# Changing a helical minibinder against a DUF4352 protein

A leucine in one loop of the target, a DUF4352 domain-containing protein from Streptomyces, is touched by two helices of the starting minibinder at once. Around it, the site offers a mixture of aromatic and polar groups.

Target sequence: MRTHHTAAILATAATLALTACGPADIKTKPDAATPTSATAADAPAASSSAPAAQTATIGSTLTLKGTGDGEQIAVTVKKWVDPAVSKNEYVKPTDGSRYVAAQLELVNTGTAPYDDSPSNGAKVADAEGQQFNSTLTMGITAGPELPSGVKIAPGGKALGYIVFEVPKDSKVALLHFGLNSGFAEQTGQWTIQ

Starting binder: MPTGREILEDLRRYPFSNPEETLVQIVALLEADPDDEDAHEALAELRRQVAEERAYYSRYAGR

The predicted pose of the binder on its target:
């Protein structure tokens, strides 16, 4: 039970803020040693890390570093689709919701192979800051989705949509993306008009 | 081919299953019988498990 045996204990066993097992210790595994509050302590108060966040618009590329040595991905959000339409009549948004989707291109500009589930590191946010995670579909009419697991050799790339379910009345304003299923310290965000 | 009830029991017992493959199985059942109540319940359970997993990553990624 992935969520059961690791997630729960990792999340709670540590002092969440969590001592040895936060994002800094991420192996893209759910060993969430978020620090991490300890340090929030921070003598170096600014240790809330860095303006690791980078901001772009749709169509622009942000280069992000992963948790592993040599992991570096140039991430482009090439297209935004709102609403996104499922190809399958049984896989559809719940009542009161709609699908939206972003086409991501991931280019491995680093020296290490990159192995990830990118949908886990993606979120969208509305204009009021409420966040929505990605959802599972069997395809949308706009084009192919990213596989649930990607393996990208140095110099290689992956291209595909990530789909989100948001309320029908939501005005989605930002897409957030981080490497290593979201455990990497650097994140990118793209504004959506 | 497993039934909707078997899929649902498997999801409850072994959530290590491949969610994409499980979704394909559920949809195949619904295509054969759109009123298959167990398949609809399995779909809802799969979607709940995926949402819970994605919420886990969001929480521990610090965003």
């Amino acid at each position: 039970m992935r969520t059961h045996h690791t997630a729960a204990i990792l999340a709670t066993a540590a002092t969440l803020a969590l001592t040895a097992c936060g994002p800094a210790d991420i192996k893209t595994k759910p060993d969430a040693a978020t620090p991490t509050s300890a340090t929030a302590a921070d003598a170096p108060a600014a240790s809330s890390s860095a303006p690791a966040a980078q901001t772009a618009t749709i169509g622009s590329t942000l280069t992000l570093k992963g948790t592993g040595d040599g992991e570096q991905i140039a991430v482009t959000v090439k297209k935004w689709v709102d609403p996104a339409v499922s190809k399958n009549e049984y896989v559809k948004p719940t009542d009161g919701s709609r699908y939206v989707a972003a086409q991501l291109e991931l280019v491995n500009t680093g020296t290490a192979p990159y192995d990830d589930s990118p949908s886990n590191g993606a979120k969208v946010a509305d204009a009021e800051g409420q966040q929505f995670n990605s959802t599972l579909t069997m395809g949308i009419t706009a084009g192919p989705e990213l596989p649930s697991g990607v393996k990208i050799a140095p110099g290689g790339k992956a291209l595909g949509y990530i789909v989100f379910e948001v309320p029908k009345d939501s005005k989605v304003a930002l897409l957030h993306f981080g490497l290593n299923s979201g455990f990497a310290e650097q994140t990118g965000q793209w504004t959506i008009q | 081919m497993p039934t909707g009830r078997e899929i649902l029991e498997d999801l409850r017992r072994y959530p290590f299953s491949n969610p994409e493959e499980t979704l394909v199985q559920i949809v195949a059942l619904l295509e054969a019988d759109p009123d298959d109540e167990d398949a609809h319940e399995a779909l809802a359970e799969l979607r709940r498990q995926v949402a819970e997993e994605r919420a886990y990553y969001s929480r521990y990624a610090g965003r």

That leucine is Leu136. The binder's second helix lies against it and Tyr90, while the third runs past it toward Asn133 and Phe183. All structures and effects described here are computed, from an assessment of the predicted interface, and none is measured.

Each mutant is compared with the parent sequence, the best design so far. Changes are always in the 63-residue binder. Residues numbered above 63 belong to the target, and lower-numbered target residues are labelled as such.

## Arg54 to Val, Tyr57 to Gln, Ser58 to Ala

This mutant is a far poorer predicted binder. Val54 still meets Asn133 but cannot make arginine's hydrogen bonds to Asn120 and Ser134. Gln57 only grazes Phe183, where tyrosine packs against Asn120, Ser181 and Phe183, and Ala58 lacks the hydroxyl that bonds to Lys123. The binder shifts, probably because one face of its third helix loses so much at once.

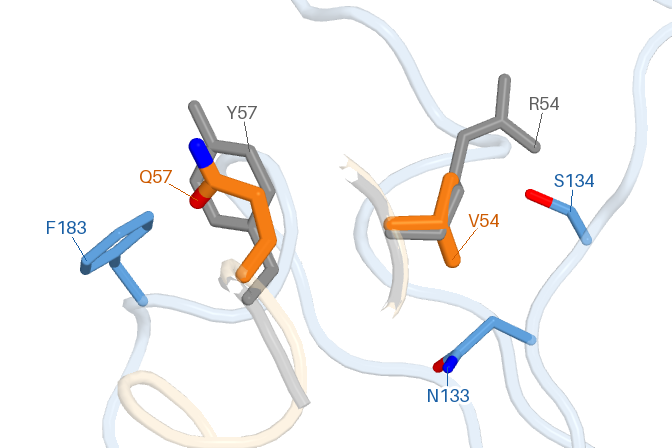
Arg54 to Val and Tyr57 to Gln near Asn133, Ser134 and Phe183, with old side chains gray, new ones orange and target residues blue. Dashes in these pictures mark polar contacts in a single prediction; the text goes by what most predictions agree on, which may be fewer bonds.

## Val24 to Phe

The change is computed to be about neutral. Valine in the second helix barely reaches Met138, whereas the larger ring packs against it. Elsewhere, Leu46 gains Leu136 and Tyr60 loses Phe183, so the effects may cancel.

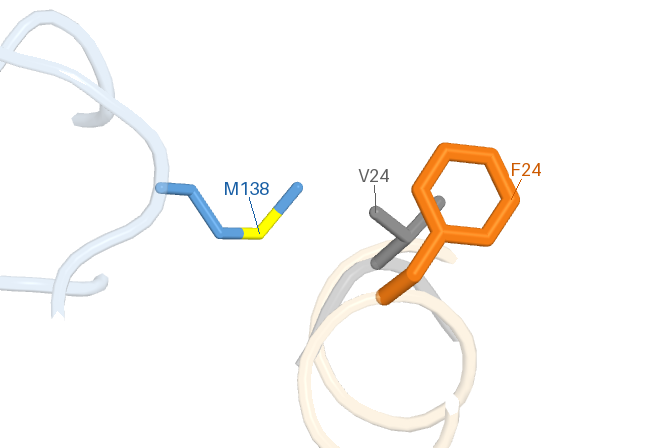
Val24 to Phe beside target Met138.

## Tyr60 to Leu

The modelled interface improves, and this mutant becomes the parent sequence. Near the end of the third helix, tyrosine packs against Phe183 and the target's Ala32; leucine keeps only Phe183, and Tyr57 loses Ser181. A compact hydrophobic side chain may fit the phenyl ring better, though the contacts alone do not explain the gain.

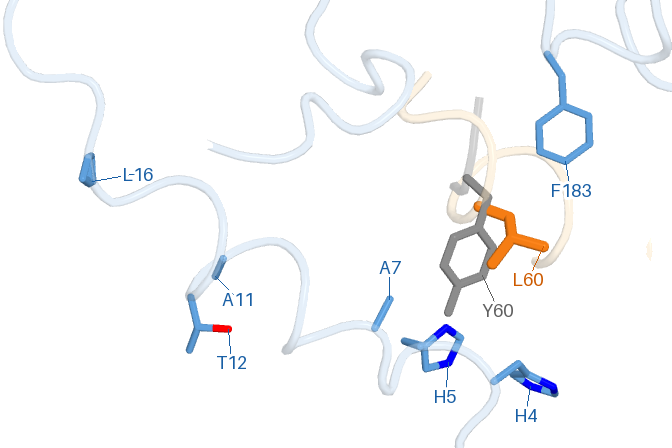
Tyr60 to Leu with target Phe183 and residues near the target's N-terminus, including His4 and His5.

## Val24 to Pro

Predicted binding is essentially unchanged. Proline packs on Met138 more fully than valine, and Pro19 gains Leu136. Since neither phenylalanine nor proline makes a difference, position 24 appears tolerant.

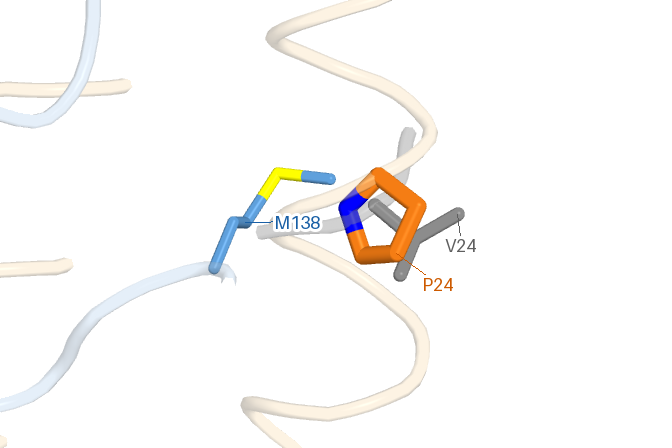
Val24 to Pro beside target Met138.

## Val24 to Ala, Ala55 to Asp, Leu60 to Arg

The combination is a predicted loss. Ala24 and Asp55 only brush Met138 and Asn133, as before, and Arg60 still packs on Phe183. However, the binder moves, and its terminal Arg63 loses hydrogen bonds to Lys123, Gly182 and Ala184. That loosened end may account for the result.

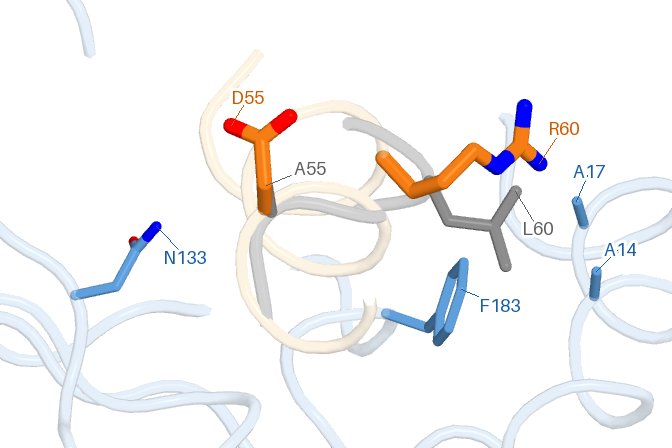
Leu60 to Arg and Ala55 to Asp with the target's Ala14, Ala17, Asn133 and Phe183.

## Leu46 to Gln, Tyr56 to Pro, Leu60 to Ala

The modelled interface deteriorates. Gln46, like leucine, hardly touches Leu136. Pro56 gives up packing on the target's His4 and His5 and may distort the third helix, while Ala60 no longer holds Phe183. In the shifted complex, Arg47 also loses its salt bridge to Glu165.

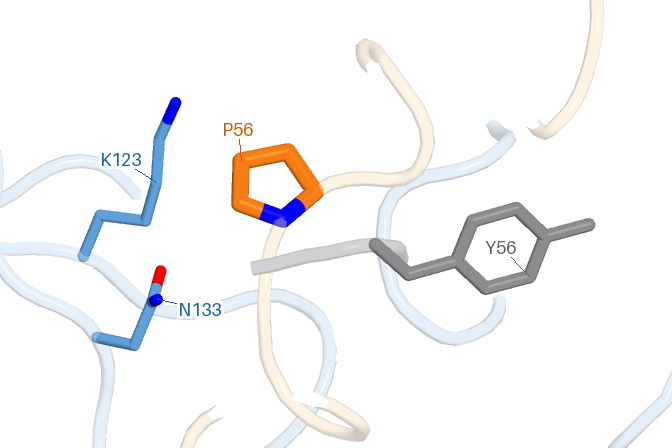
Tyr56 to Pro near target Lys123 and Asn133.

## Leu23 to Phe, Leu30 to Met, Tyr56 to Asp

These changes are computed to be highly unfavorable. Phe23 keeps leucine's contacts with Leu136, Thr137 and Met138 and adds Val91. Met30 stays on Tyr90 but loses its backbone hydrogen bond there, Asp56 leaves the target's histidines, and Ser58 releases Lys123. Extra packing at one position evidently does not ensure a better interface.

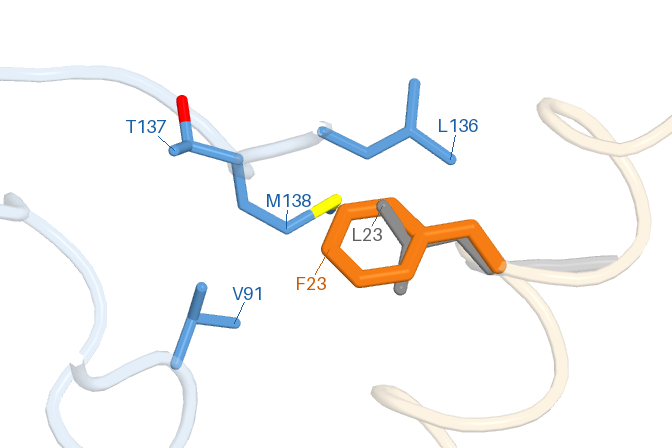
Leu23 to Phe among target Val91, Leu136, Thr137 and Met138.

## Pro19 to Val, Leu43 to Val, Arg63 to Asp

A large predicted loss follows. Both valines make only marginal contact, as the old residues do. Asp63 forms a salt bridge with Lys123 but abandons arginine's packing on Thr187 and its bonds to the Gly182 and Ala184 backbone, and the binder shifts. Backbone carbonyls need a donor, which may make arginine the better match.

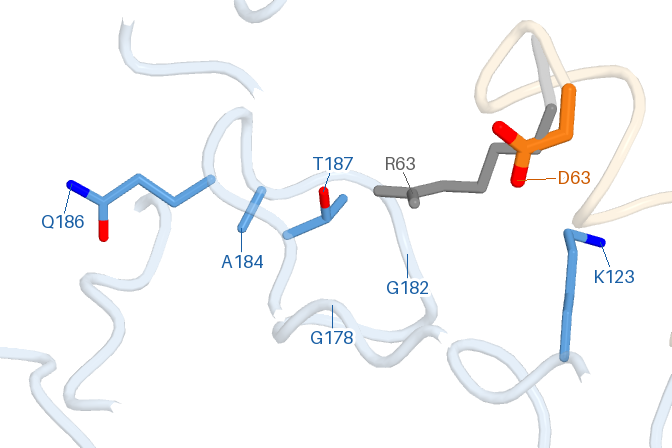
Arg63 to Asp with target Lys123, Gly182, Ala184 and Thr187.

## Leu23 to Phe, Arg54 to Gly, Leu60 to Gln

This mutant is a much poorer predicted binder, and its placement is too uncertain to describe new contacts. In the parent sequence, Leu23 packs around Leu136, Leu60 meets Phe183, and Arg54 hydrogen bonds to Ser134 and Thr135. Glycine removes those donors and tends to weaken helices, making it a plausible but unproven cause.

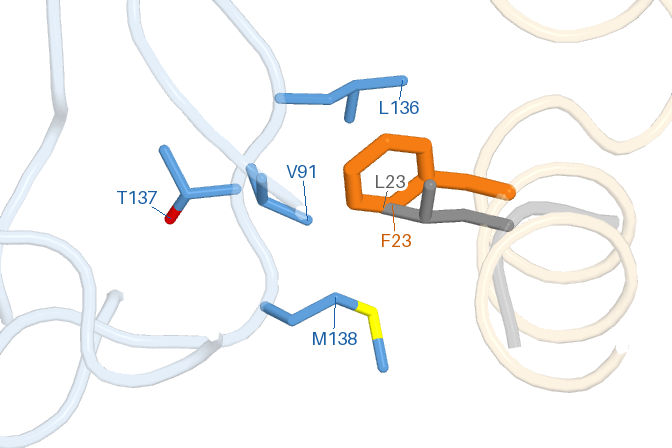
Leu23 to Phe with target Val91, Leu136, Thr137 and Met138.

## Glu20 to Asp, Ala55 to Ile, Tyr56 to Thr

Together the changes are computed to be unfavorable. Asp20, early in the second helix, keeps glutamate's hydrogen bond to Ser148 and adds packing and a bond to its backbone. Ile55 barely meets Asn133, like alanine. Thr56 loses the target's His4 and His5, which, along with a shift of the binder, may outweigh the added contacts.

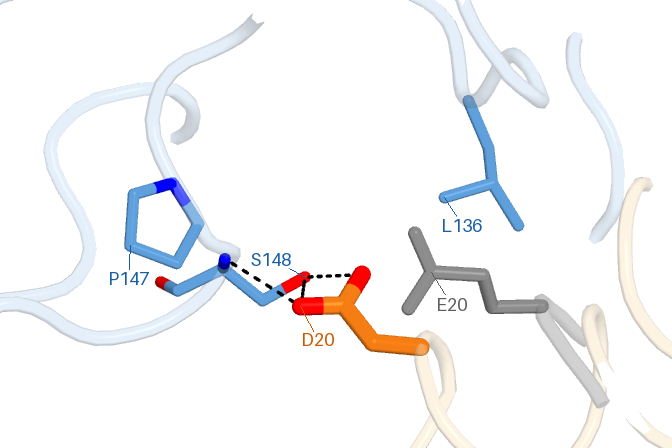
Glu20 to Asp near target Leu136, Pro147 and Ser148.

## Glu20 to Gly, Leu43 to Glu, Leu60 to Gln

Here the modelled interface deteriorates. Gly20 has no side chain to bond to Ser148, Glu43 remains at the fringe of Tyr90, and Gln60 still packs on Phe183. The binder moves, and Leu30 loses its backbone bond to Tyr90. The missing Ser148 link may contribute, but so may placing polar groups beside aromatic rings.

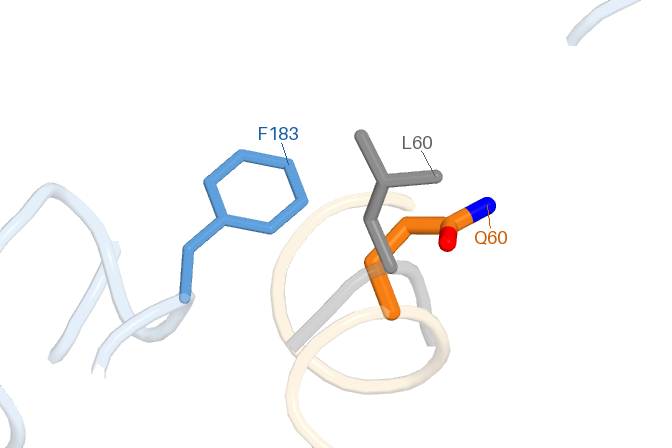
Leu60 to Gln beside target Phe183.

## Glu20 to Asp, Val27 to Ser, His40 to Lys

The result is a predicted gain, and all three changes enter the parent sequence. Asp20 adds packing on Pro147 and Ser148 and backbone hydrogen bonds to Ser148 and Gly149. Ser27 gives up valine's packing on Asn88 and Met138, while Lys40 lies against Tyr90, which histidine scarcely reaches. As the binder resettles, Leu30 and Leu43 replace Leu23 on Met138. Asp20 also appears in an earlier, poorer mutant, so any benefit seems to depend on its context.

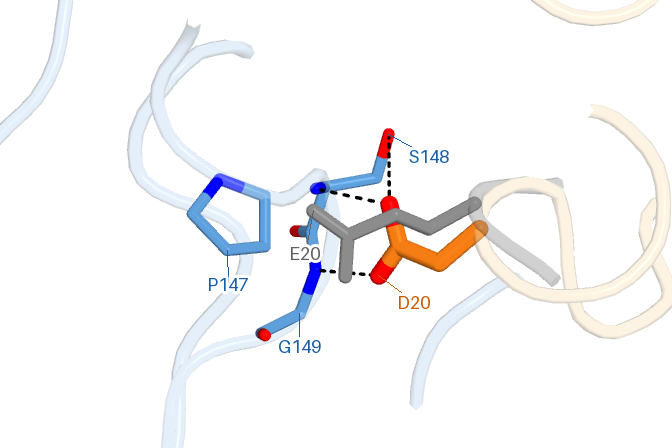
Glu20 to Asp with target Pro147, Ser148 and Gly149.

## Pro15 to Gly, Asn18 to Gly, Ala55 to Glu

This mutant is a better predicted binder and becomes the parent sequence. Loop positions 15 and 18 have no lasting target contact before or after. Glu55 hydrogen bonds to Asn133, which alanine, aspartate and isoleucine only brush, suggesting that both length and polarity help. Arg54 also bonds to Asn120, and Leu43 packs on Tyr90. The glycines could contribute indirectly, so the credit cannot be divided.

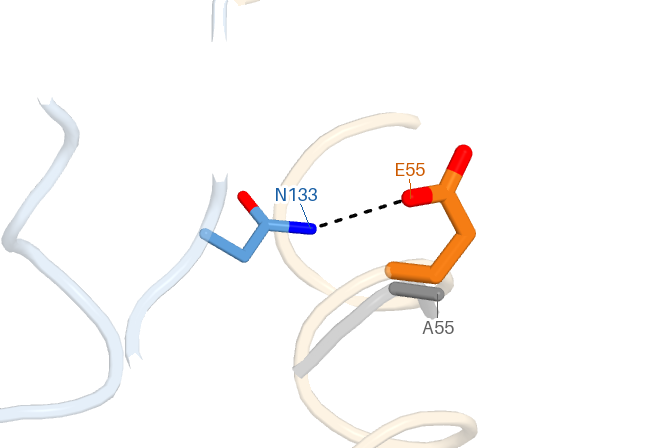
Ala55 to Glu beside target Asn133.

## Leu46 to Phe, Arg47 to Thr, Tyr57 to Gln

The predicted loss is large, and no reliable arrangement of the complex emerges. In the parent sequence, Leu46 packs on Leu136 and Tyr57 on Asn120 and Phe183. Arg47, in the third helix, lies along Val91 and Leu136 and hydrogen bonds to Tyr99, Thr135 and the Leu136 backbone. Threonine is probably too short for that role, though any of the changes could be responsible.

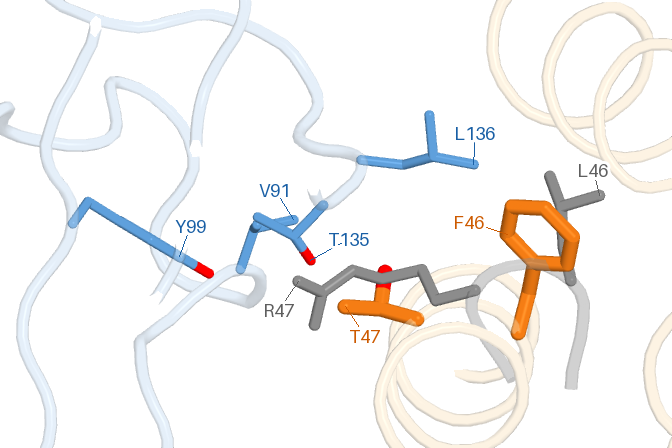
Arg47 to Thr and Leu46 to Phe with target Val91, Tyr99, Thr135 and Leu136.

## Asp20 to Gln, Arg47 to Thr, Ser58 to Asn

The modelled interface deteriorates sharply. Gln20 leaves Pro147 and Ser148 for the Thr137 backbone, and Thr47 keeps none of arginine's contacts. Asn58 trades the hydrogen bond with Lys123 for one with Asn133. The binder shifts, taking Lys40 and Leu43 off Tyr90, and the new bonds apparently cannot compensate.

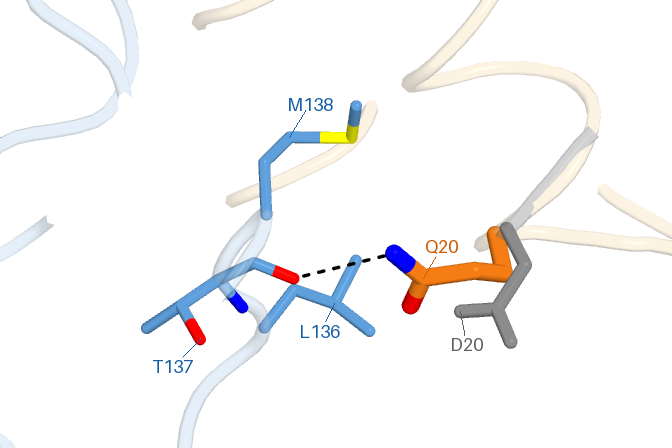
Asp20 to Gln near target Leu136, Thr137 and Met138.

## Arg47 to Glu

This single change is computed to be strongly unfavorable. Glutamate just skims Val91 and Leu136 and makes none of arginine's hydrogen bonds. The binder moves, and Glu55 loses Asn133. A shorter, negatively charged side chain seems unable to supply the reach and donors this site uses.

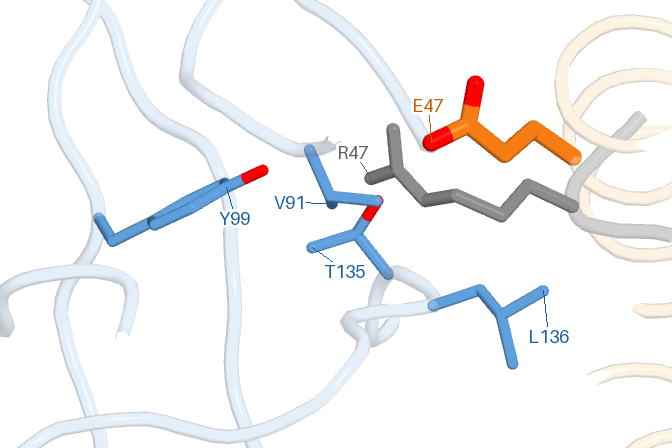
Arg47 to Glu with target Val91, Tyr99, Thr135 and Leu136.

## Arg47 to Tyr

Tyrosine gives a far poorer predicted binder. It retains packing on Leu136 and the bond to its backbone, but loses Val91, Tyr99 and Thr135. Lys40 and Leu43 slip off Tyr90 as the binder shifts. A rigid ring with one hydroxyl apparently cannot replace a flexible chain ending in a guanidinium group.

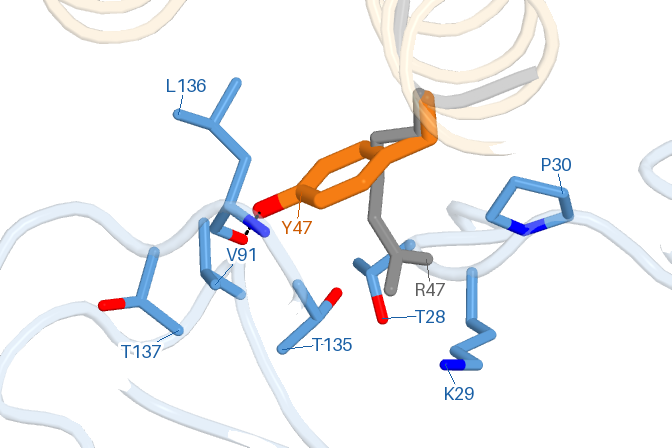
Arg47 to Tyr with nearby target residues, including Val91, Thr135 and Leu136.

## The best design overall

The best design carries Pro15 to Gly, Asn18 to Gly, Glu20 to Asp, Val27 to Ser, His40 to Lys, Ala55 to Glu and Tyr60 to Leu. It is a far better predicted binder than the start, and its interface is modelled with confidence.

Final binder: MPTGREILEDLRRYGFSGPDETLVQISALLEADPDDEDAKEALAELRRQVAEEREYYSRLAGR

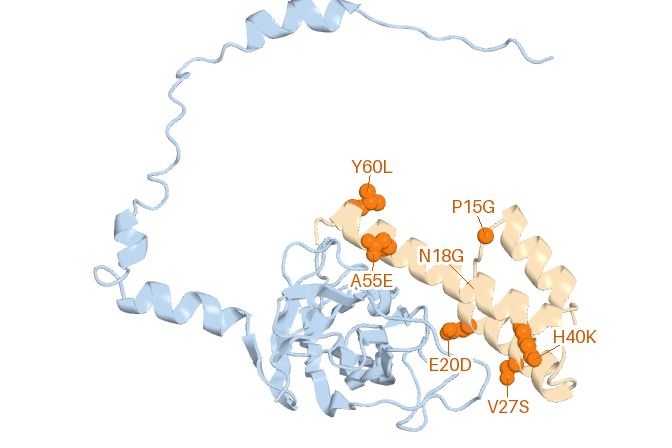
The final complex, with the target pale blue, the binder pale orange and side chains that differ from the start as orange spheres.

## What this target wants from a binder

The predictions most clearly favor arginine at position 47, where one side chain packs on Val91 and Leu136 and bonds to Tyr99 and Thr135. Leu23, Leu46 and Val50 complete the hydrophobic cover of Leu136, while Leu30, Lys40 and Leu43 meet Tyr90. Beside Phe183, leucine is preferred to tyrosine at position 60, and position 24 tolerates varied shapes.

Evidence from combined changes is less certain. It favors aromatic Tyr57 by Phe183, long donors in Arg54 and Arg63 for the Ser134 and Gly182 loops, a small hydroxyl in Ser58 for Lys123, and carboxylates in Asp20 and Glu55 for Ser148 and Asn133.

The predictions argue against replacing Arg47, shortening Arg54, or giving up the rings of Tyr56 and Tyr57. They also discourage trading an established network of hydrogen bonds for an isolated new contact.